Designing a minibinder against a Pedobacter N-acetyltransferase

This site poses a problem of mixed chemistry: a binder must cover greasy side chains while accommodating the arginines around them. The target is an N-acetyltransferase from Pedobacter, and the binder is an 88-residue helical protein that faces it with helices 1 and 4. All structures here are computer models, and every effect on binding is predicted from them, not measured.

Target sequence: MKEQVYLRQLRLCDMEHSVVWRNTPAIWVHTRFRPEKLITLADERSWFCKTALRTDELRLAICLKEDDRYIGNVQLIGIDRQTAEFHLFIGDSACHGKGVGKEATWLMLRIAFHGLSLQTVTLAVHEENAAARHIYESYGFTETTYQEPFLQMQLHRSVFTAY

Starting binder: MISRVVAIEFVFRSFTRVKKKYPELSYDLDDLIEMVEDYDEDDYDELLDALSEDAEEILKALENNPDYEEAREDIGQILKILEILKSR

Folding the sequences together gives this model.
Amino acid sequence: MKEQVYLRQLRLCDMEHSVVWRNTPAIWVHTRFRPEKLITLADERSWFCKTALRTDELRLAICLKEDDRYIGNVQLIGIDRQTAEFHLFIGDSACHGKGVGKEATWLMLRIAFHGLSLQTVTLAVHEENAAARHIYESYGFTETTYQEPFLQMQLHRSVFTAY
Amino acid sequence: MISRVVAIEFVFRSFTRVKKKYPELSYDLDDLIEMVEDYDEDDYDELLDALSEDAEEILKALENNPDYEEAREDIGQILKILEILKSR
Repeated sequence: MKEQVYLRQLRLCDMEHSVVWRNTPAIWVHTRFRPEKLITLADERSWFCKTALRTDELRLAICLKEDDRYIGNVQLIGIDRQTAEFHLFIGDSACHGKGVGKEATWLMLRIAFHGLSLQTVTLAVHEENAAARHIYESYGFTETTYQEPFLQMQLHRSVFTAY
Repeated sequence: MISRVVAIEFVFRSFTRVKKKYPELSYDLDDLIEMVEDYDEDDYDELLDALSEDAEEILKALENNPDYEEAREDIGQILKILEILKSR
């Protein structure tokens, strides 16, 4: 795996960048929900402070190794003894199509299966998001159900440990 | 449960990045980093407990110092990650 990115804990200063991304309509095109109004920096910081208390979620910053630039988020949500749901976005559009999403997915799956000892990782991906579907299929995610416009997919630890 | 190496590696890198960003905290963080570097995987639960205790002591020492608000936040997030790991 080419090492272009690393994962680290989210920092309050990241919110200055993520708020810009969250107010960019393109970031939401393949997601389940849309913000109804502009998200303020105070809103984003409040969200950060609330998530600092949650132990059923692991939210990490995706950063470039070359200059430490924060480019997106990757997270595991609803962590229980066996499973978690995976989410990822690359907020910096200049980083799209460069393999950073695939690498960040790999790094978080290692944490999920080897760090947290989860048995199954799930996700939902928009049917029109061909780039994301290609990444997930390449790691062995398989479709479990379809809830238009989203594919529900899962990956079992036994499939991943071959990596 | 095959290996704890990924968890240990993530914790090691996390504290190392905090030390890099806040070199004035090196005295406090070096013990944590050495503890992770030198640890036998068979004593994983003891490692996580010791790291959590030491991180909490650092947070307490920095509690009322506005110069270290970002460092406290970073260490606090790593402590949360340690809590998630300990529940495994």

Each step edits the binder and is compared with the template, the best design so far.

Step 1. What does p.Val6Leu do in helix 1? Result: predicted affinity falls. Val6 sits against target Arg110, Ile111, His114 and Gly115, whereas leucine meets Arg157 in a shifted pose, and binder Phe10 loses target Leu60. The longer side chain may fit this spot poorly.

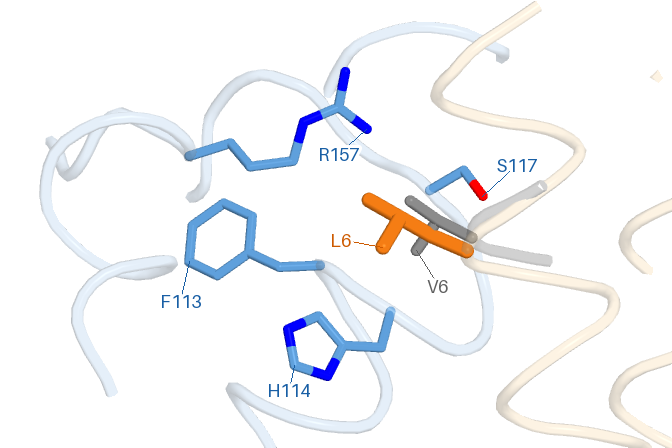
Edit p.Val6Leu near target His114 and Arg157, with the old binder laid onto the new pose, the old side chain gray, the new one orange and target residues blue. In every panel, a dashed line is a polar contact in that particular model; the text counts only contacts that most of the models share.

Step 2. How does p.Gly76Leu fare in helix 4? Result: the predicted effect is negative. Glycine has no steady contact, and leucine reaches target Leu53. However, binder Glu70 loses its salt bridge to target Arg11, and binder Gln77 leaves target Phe48. The added hydrophobic contact apparently does not repay these losses.

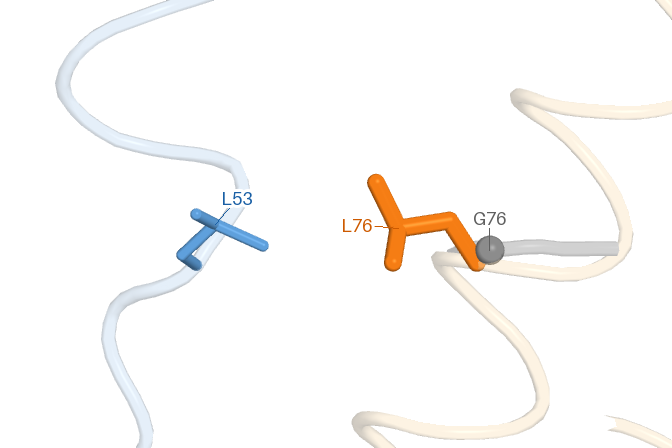
Edit p.Gly76Leu with target Leu53.

Step 3. What follows from p.Phe10Leu + p.Glu73Asp, in helices 1 and 4? Result: predicted affinity decreases sharply. In the template, Phe10 rests on target Leu60 and Ile111, and Glu73 on Leu12. The variant has no reliable pose. Both side chains shrink and may lose their reach, but their effects cannot be separated.

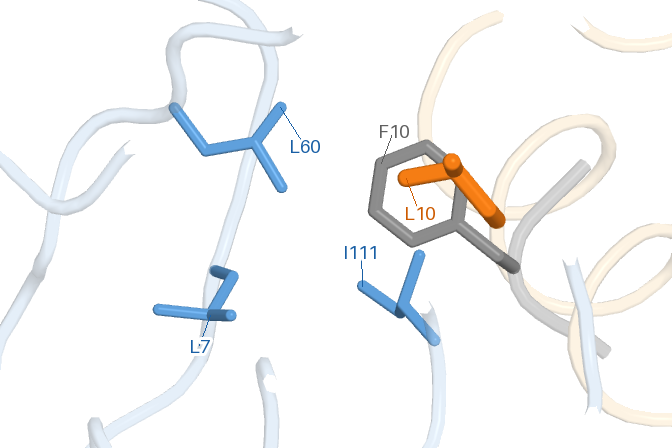
Edit p.Phe10Leu with target Leu7, Leu60 and Ile111.

Step 4. What about p.Val18Tyr + p.Asp74Tyr, in the same helices? Result: the pair is predicted to be severely damaging, and its placement is uncertain. Val18 has no regular partner, while Asp74 forms a salt bridge with target Arg11. Losing that charge is a plausible cause, though the added bulk at either position could also matter.

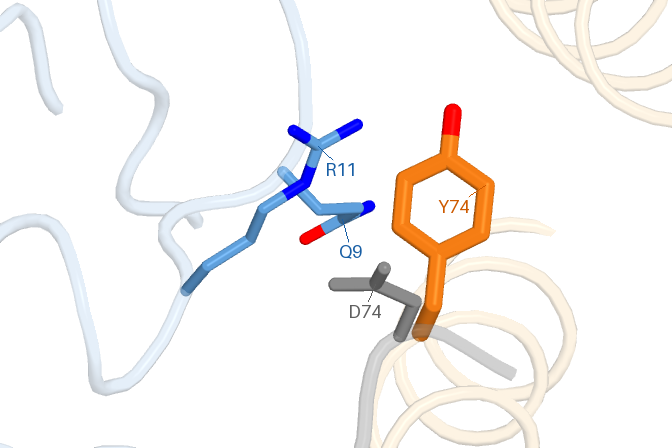
Edit p.Asp74Tyr with target Gln9 and Arg11.

Step 5. Does p.Met1Ser, at the binder's N-terminus, change anything? Result: it comes out behind in the prediction. Neither residue holds a contact with the target. Elsewhere, binder Glu73 gains target Arg11 while Lys21 and Glu70 lose it, and binder Gln77 loses target Phe48. Nothing at the edited position explains this.

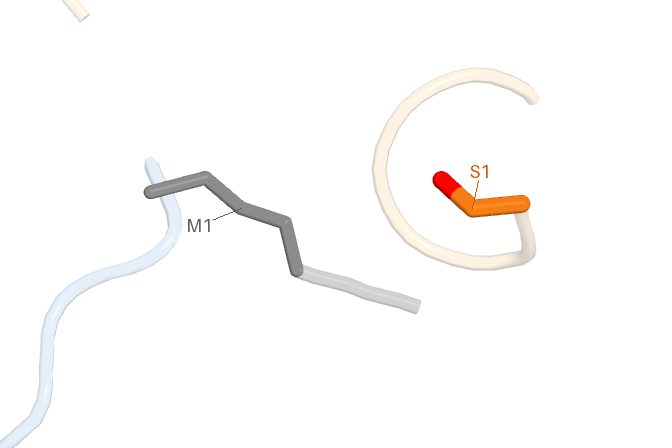
Edit p.Met1Ser, with the old binder laid onto the new pose and no target residue near enough to draw.

Step 6. How does helix 4 respond to p.Gln77Phe? Result: predicted affinity falls steeply. Glutamine lies against target Gln9 and Phe48, but with phenylalanine the model finds no dependable arrangement. A rigid ring may be too bulky where a flexible, polar side chain fits.

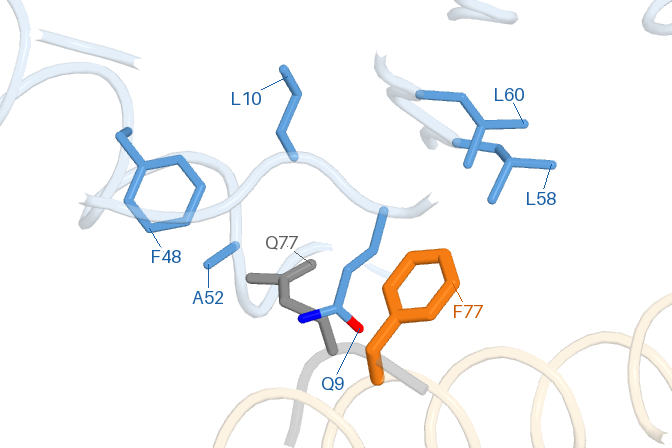
Edit p.Gln77Phe with target Gln9, Phe48 and Ala52.

Step 7. What does p.Ala7Val + p.Lys21Glu do in helix 1? Result: predicted affinity rises greatly, and this becomes the template. Ala7 meets target Gly115, whereas valine reaches the hydrophobic Ile111. Lys21 holds a positive charge beside target Arg11, and glutamate removes that repulsion, although it only grazes the arginine. Binder Ser3 and Arg4 gain hydrogen bonds to target His114, while binder Glu70 loses its salt bridge. Both edits make chemical sense, but neither can be credited alone.

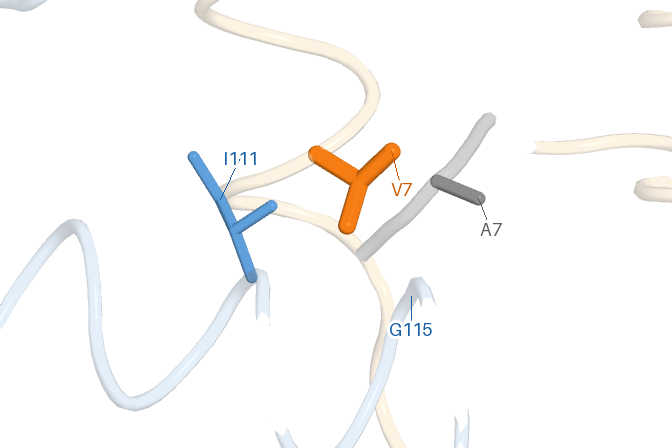
Edit p.Ala7Val with target Ile111 and Gly115.

Step 8. What is the effect of p.Arg13Phe + p.Lys80Asn, in helices 1 and 4? Result: the predicted effect is strongly negative, with no trustworthy pose. Arg13 leans on target Tyr6, despite the like charge of Lys65 nearby. Lys80 hydrogen-bonds to the backbone of target Ala52 and Arg54. Asparagine may be too short to do so, but either edit could be responsible.

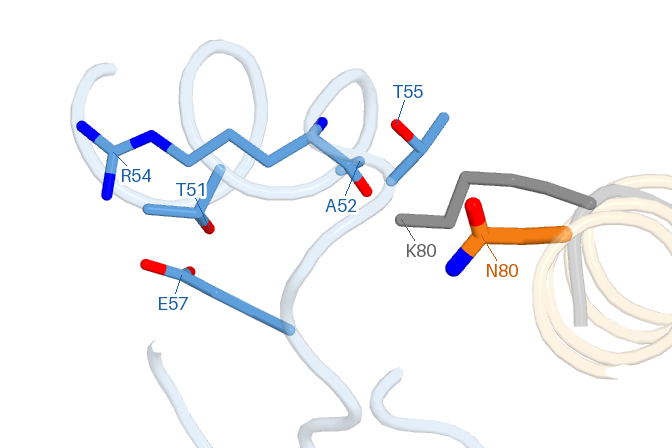
Edit p.Lys80Asn with target Ala52, Arg54 and Glu57.

Step 9. How does p.Val6Pro + p.Gln77Leu compare, again in helices 1 and 4? Result: predicted affinity decreases. Val6 nestles against target Leu107, Arg110 and Ile111, whereas proline only brushes His114 and Arg157 in a different pose. Position 77 trades light contacts around target Gln9 and Phe48 for packing on Leu60. Proline's constrained backbone or the loss of glutamine's polar group might each contribute.

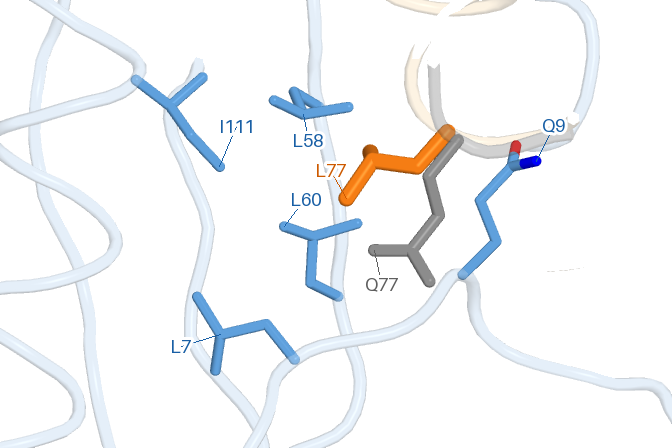
Edit p.Gln77Leu with target Leu58 and Leu60, the old binder laid onto the new pose.

Step 10. What happens with p.Tyr44Ile in helix 3? Result: the variant comes out far behind in the prediction and cannot be placed with confidence. Tyr44 hardly reaches target Gly115, so its contacts do not explain the drop. The ring may instead support the binder's own fold.

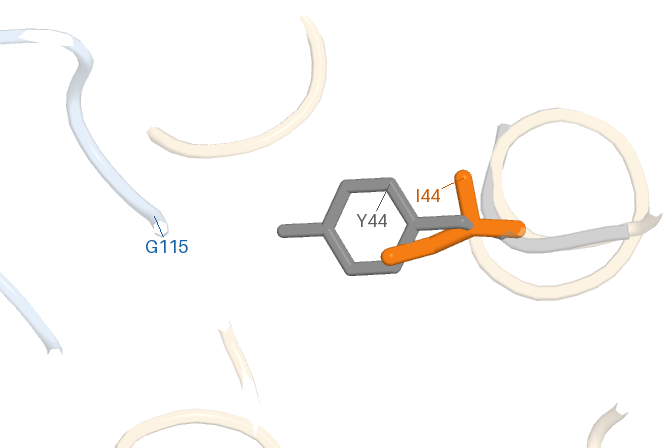
Edit p.Tyr44Ile near target Gly115, with the variant laid onto the earlier design's pose.

Step 11. What does p.Glu73Trp bring to helix 4? Result: it is predicted to be tolerated, with no clear gain, and the template stays. Glutamate skims target Leu12 and Cys49, while tryptophan covers Phe48, Cys49 and Ala52. Binder Ser3 and Arg4 lose their hydrogen bonds to target His114, which may offset the new packing.

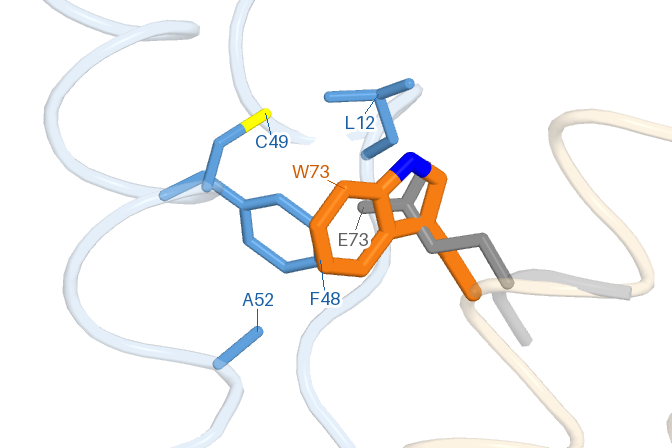
Edit p.Glu73Trp with target Phe48, Cys49 and Ala52.

Step 12. How does p.Arg17Lys fare in helix 1? Result: it is predicted to be highly damaging, and no convincing pose emerges. Arg17 lies against target Arg8 and Arg11 despite their shared charge. Lysine keeps the repulsion and may pack less well without arginine's flat guanidinium group.

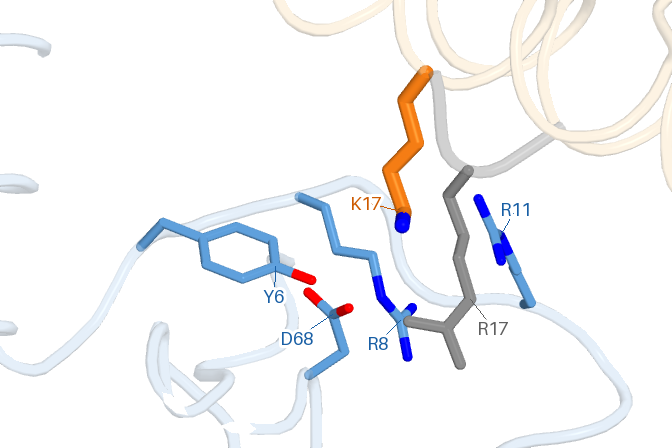
Edit p.Arg17Lys with target Arg8 and Arg11.

Step 13. What follows from p.Ile84Val, late in helix 4? Result: predicted affinity drops markedly. Isoleucine presses on target Thr55, and the valine variant has no secure pose. Removing one carbon may loosen this packing, though that small contact hardly accounts for so large an effect.

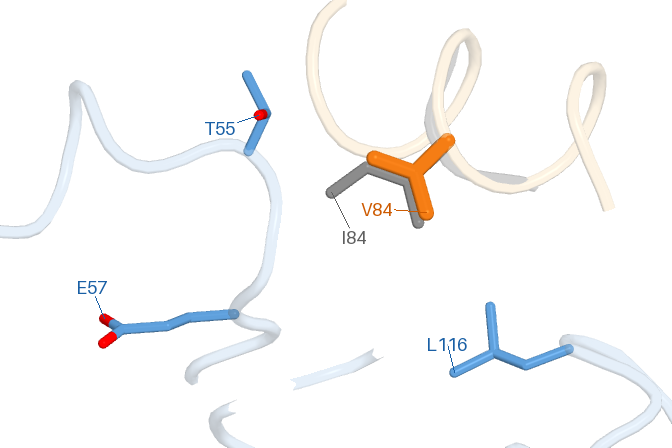
Edit p.Ile84Val near target Thr55, with the variant laid onto the earlier design's pose.

Step 14. What does p.Arg17Ile do in helix 1? Result: predicted affinity increases, and the edit joins the template. Like arginine, isoleucine lies against target Arg8 and Arg11, but it brings no charge. Binder Glu21 now forms a salt bridge with Arg11, and the backbone of binder Ile78 hydrogen-bonds to target Gln9. The likely benefit is packing without repulsion, which lysine cannot offer.

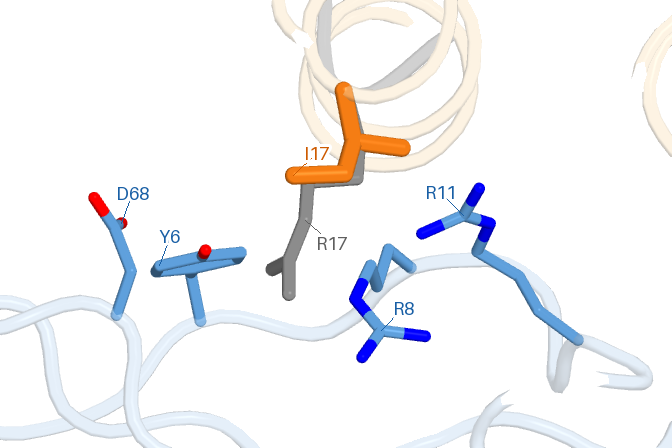
Edit p.Arg17Ile with target Arg8 and Arg11.

Step 15. How does p.Glu73Trp behave on this template? Result: predicted affinity is essentially unchanged, so the edit is not kept. Glutamate already meets target Phe48, and tryptophan adds Cys49, Ala52 and Leu53. Binder Lys80 also gains a hydrogen bond to the backbone of target Glu57. Here again, broader contact brings no evident advantage.

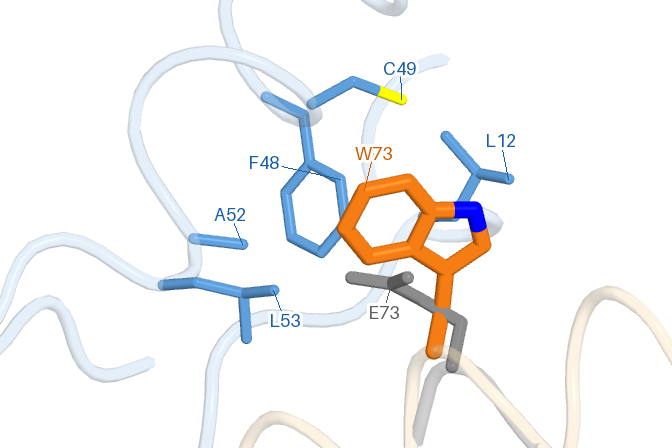
Edit p.Glu73Trp with target Phe48, Cys49, Ala52 and Leu53.

Step 16. What about p.Val6Leu + p.Ser14Ala, both in helix 1? Result: the predicted effect is heavily negative. Leucine keeps valine's contacts with target Leu107 and Arg110 but loses Ile111. Alanine lacks the hydroxyl with which Ser14 bonds to the backbone of target Gln9, and scarcely meets that residue. Binder Asp74 and Ile78 also lose their hydrogen bonds to Gln9. Leucine alone is unfavorable in step 1, on an earlier template, so alanine's share is uncertain.

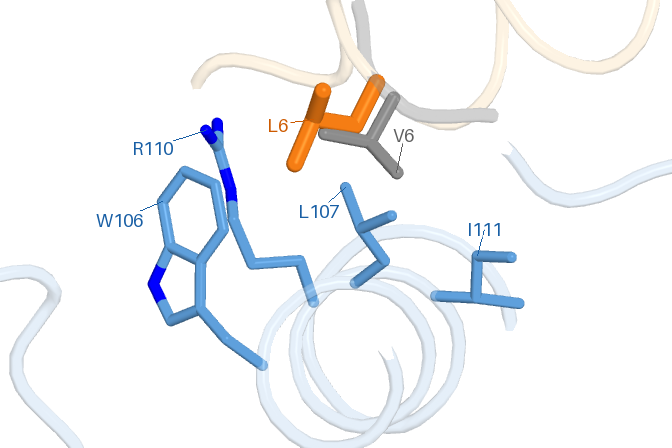
Edit p.Val6Leu with target Leu107, Arg110 and Ile111.

Step 17. What does p.Val36Ile do in helix 2? Result: the predicted effect is neutral, and the template stands. Neither side chain makes lasting contact with the target, consistent with a conservative change away from the interface.

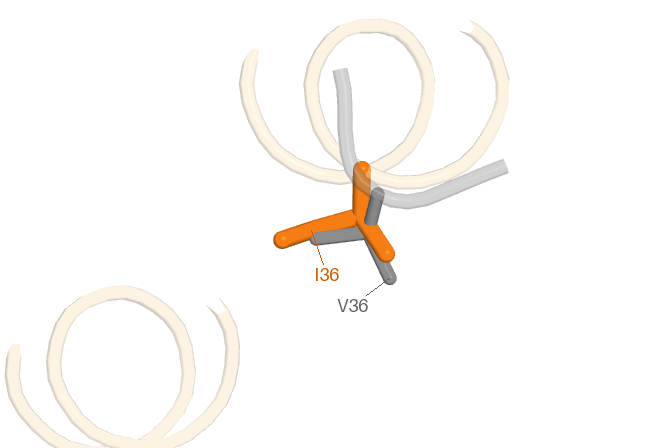
Edit p.Val36Ile, with no target residue near enough to draw.

The best design overall is that of step 14, carrying p.Ala7Val + p.Arg17Ile + p.Lys21Glu. It comes out far ahead of the start in the prediction, with a confidently modelled interface.

Final binder: MISRVVVIEFVFRSFTIVKKEYPELSYDLDDLIEMVEDYDEDDYDELLDALSEDAEEILKALENNPDYEEAREDIGQILKILEILKSR

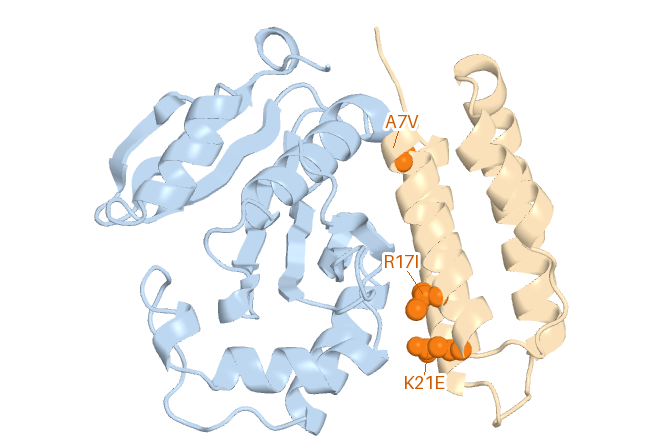
The whole final complex, with the target pale blue, the binder pale orange and side chains that differ from the start as orange spheres.

What does this target want? The predictions favor close-fitting hydrophobic side chains on its greasy patch: binder Val6, Val7 and Phe10 converge on target Ile111, with Phe10 also covering Leu7, Leu58 and Leu60. Binder Ile81 and Ile84 continue the packing onto target Leu58 and Thr55. Beside target Arg8 and Arg11, they favor a nonpolar residue at binder position 17, with the acidic Glu21 and Asp74 pairing with Arg11.

Hydrogen bonds complete the modelled interface. Binder Ser14 and the backbones of Asp74 and Ile78 engage target Gln9, binder Gln77 and Lys80 reach the target backbone around Ala52, and binder Ser3 and Arg4 hold target His114. Several of these preferences rest on paired edits or on contacts alone, and are correspondingly tentative.

The predictions argue against positive charge facing target Arg11, leucine at binder positions 6 or 76, phenylalanine at 77, trimming Ile84 and replacing Tyr44 with isoleucine. Tryptophan at binder position 73 is tolerated but offers no predicted gain.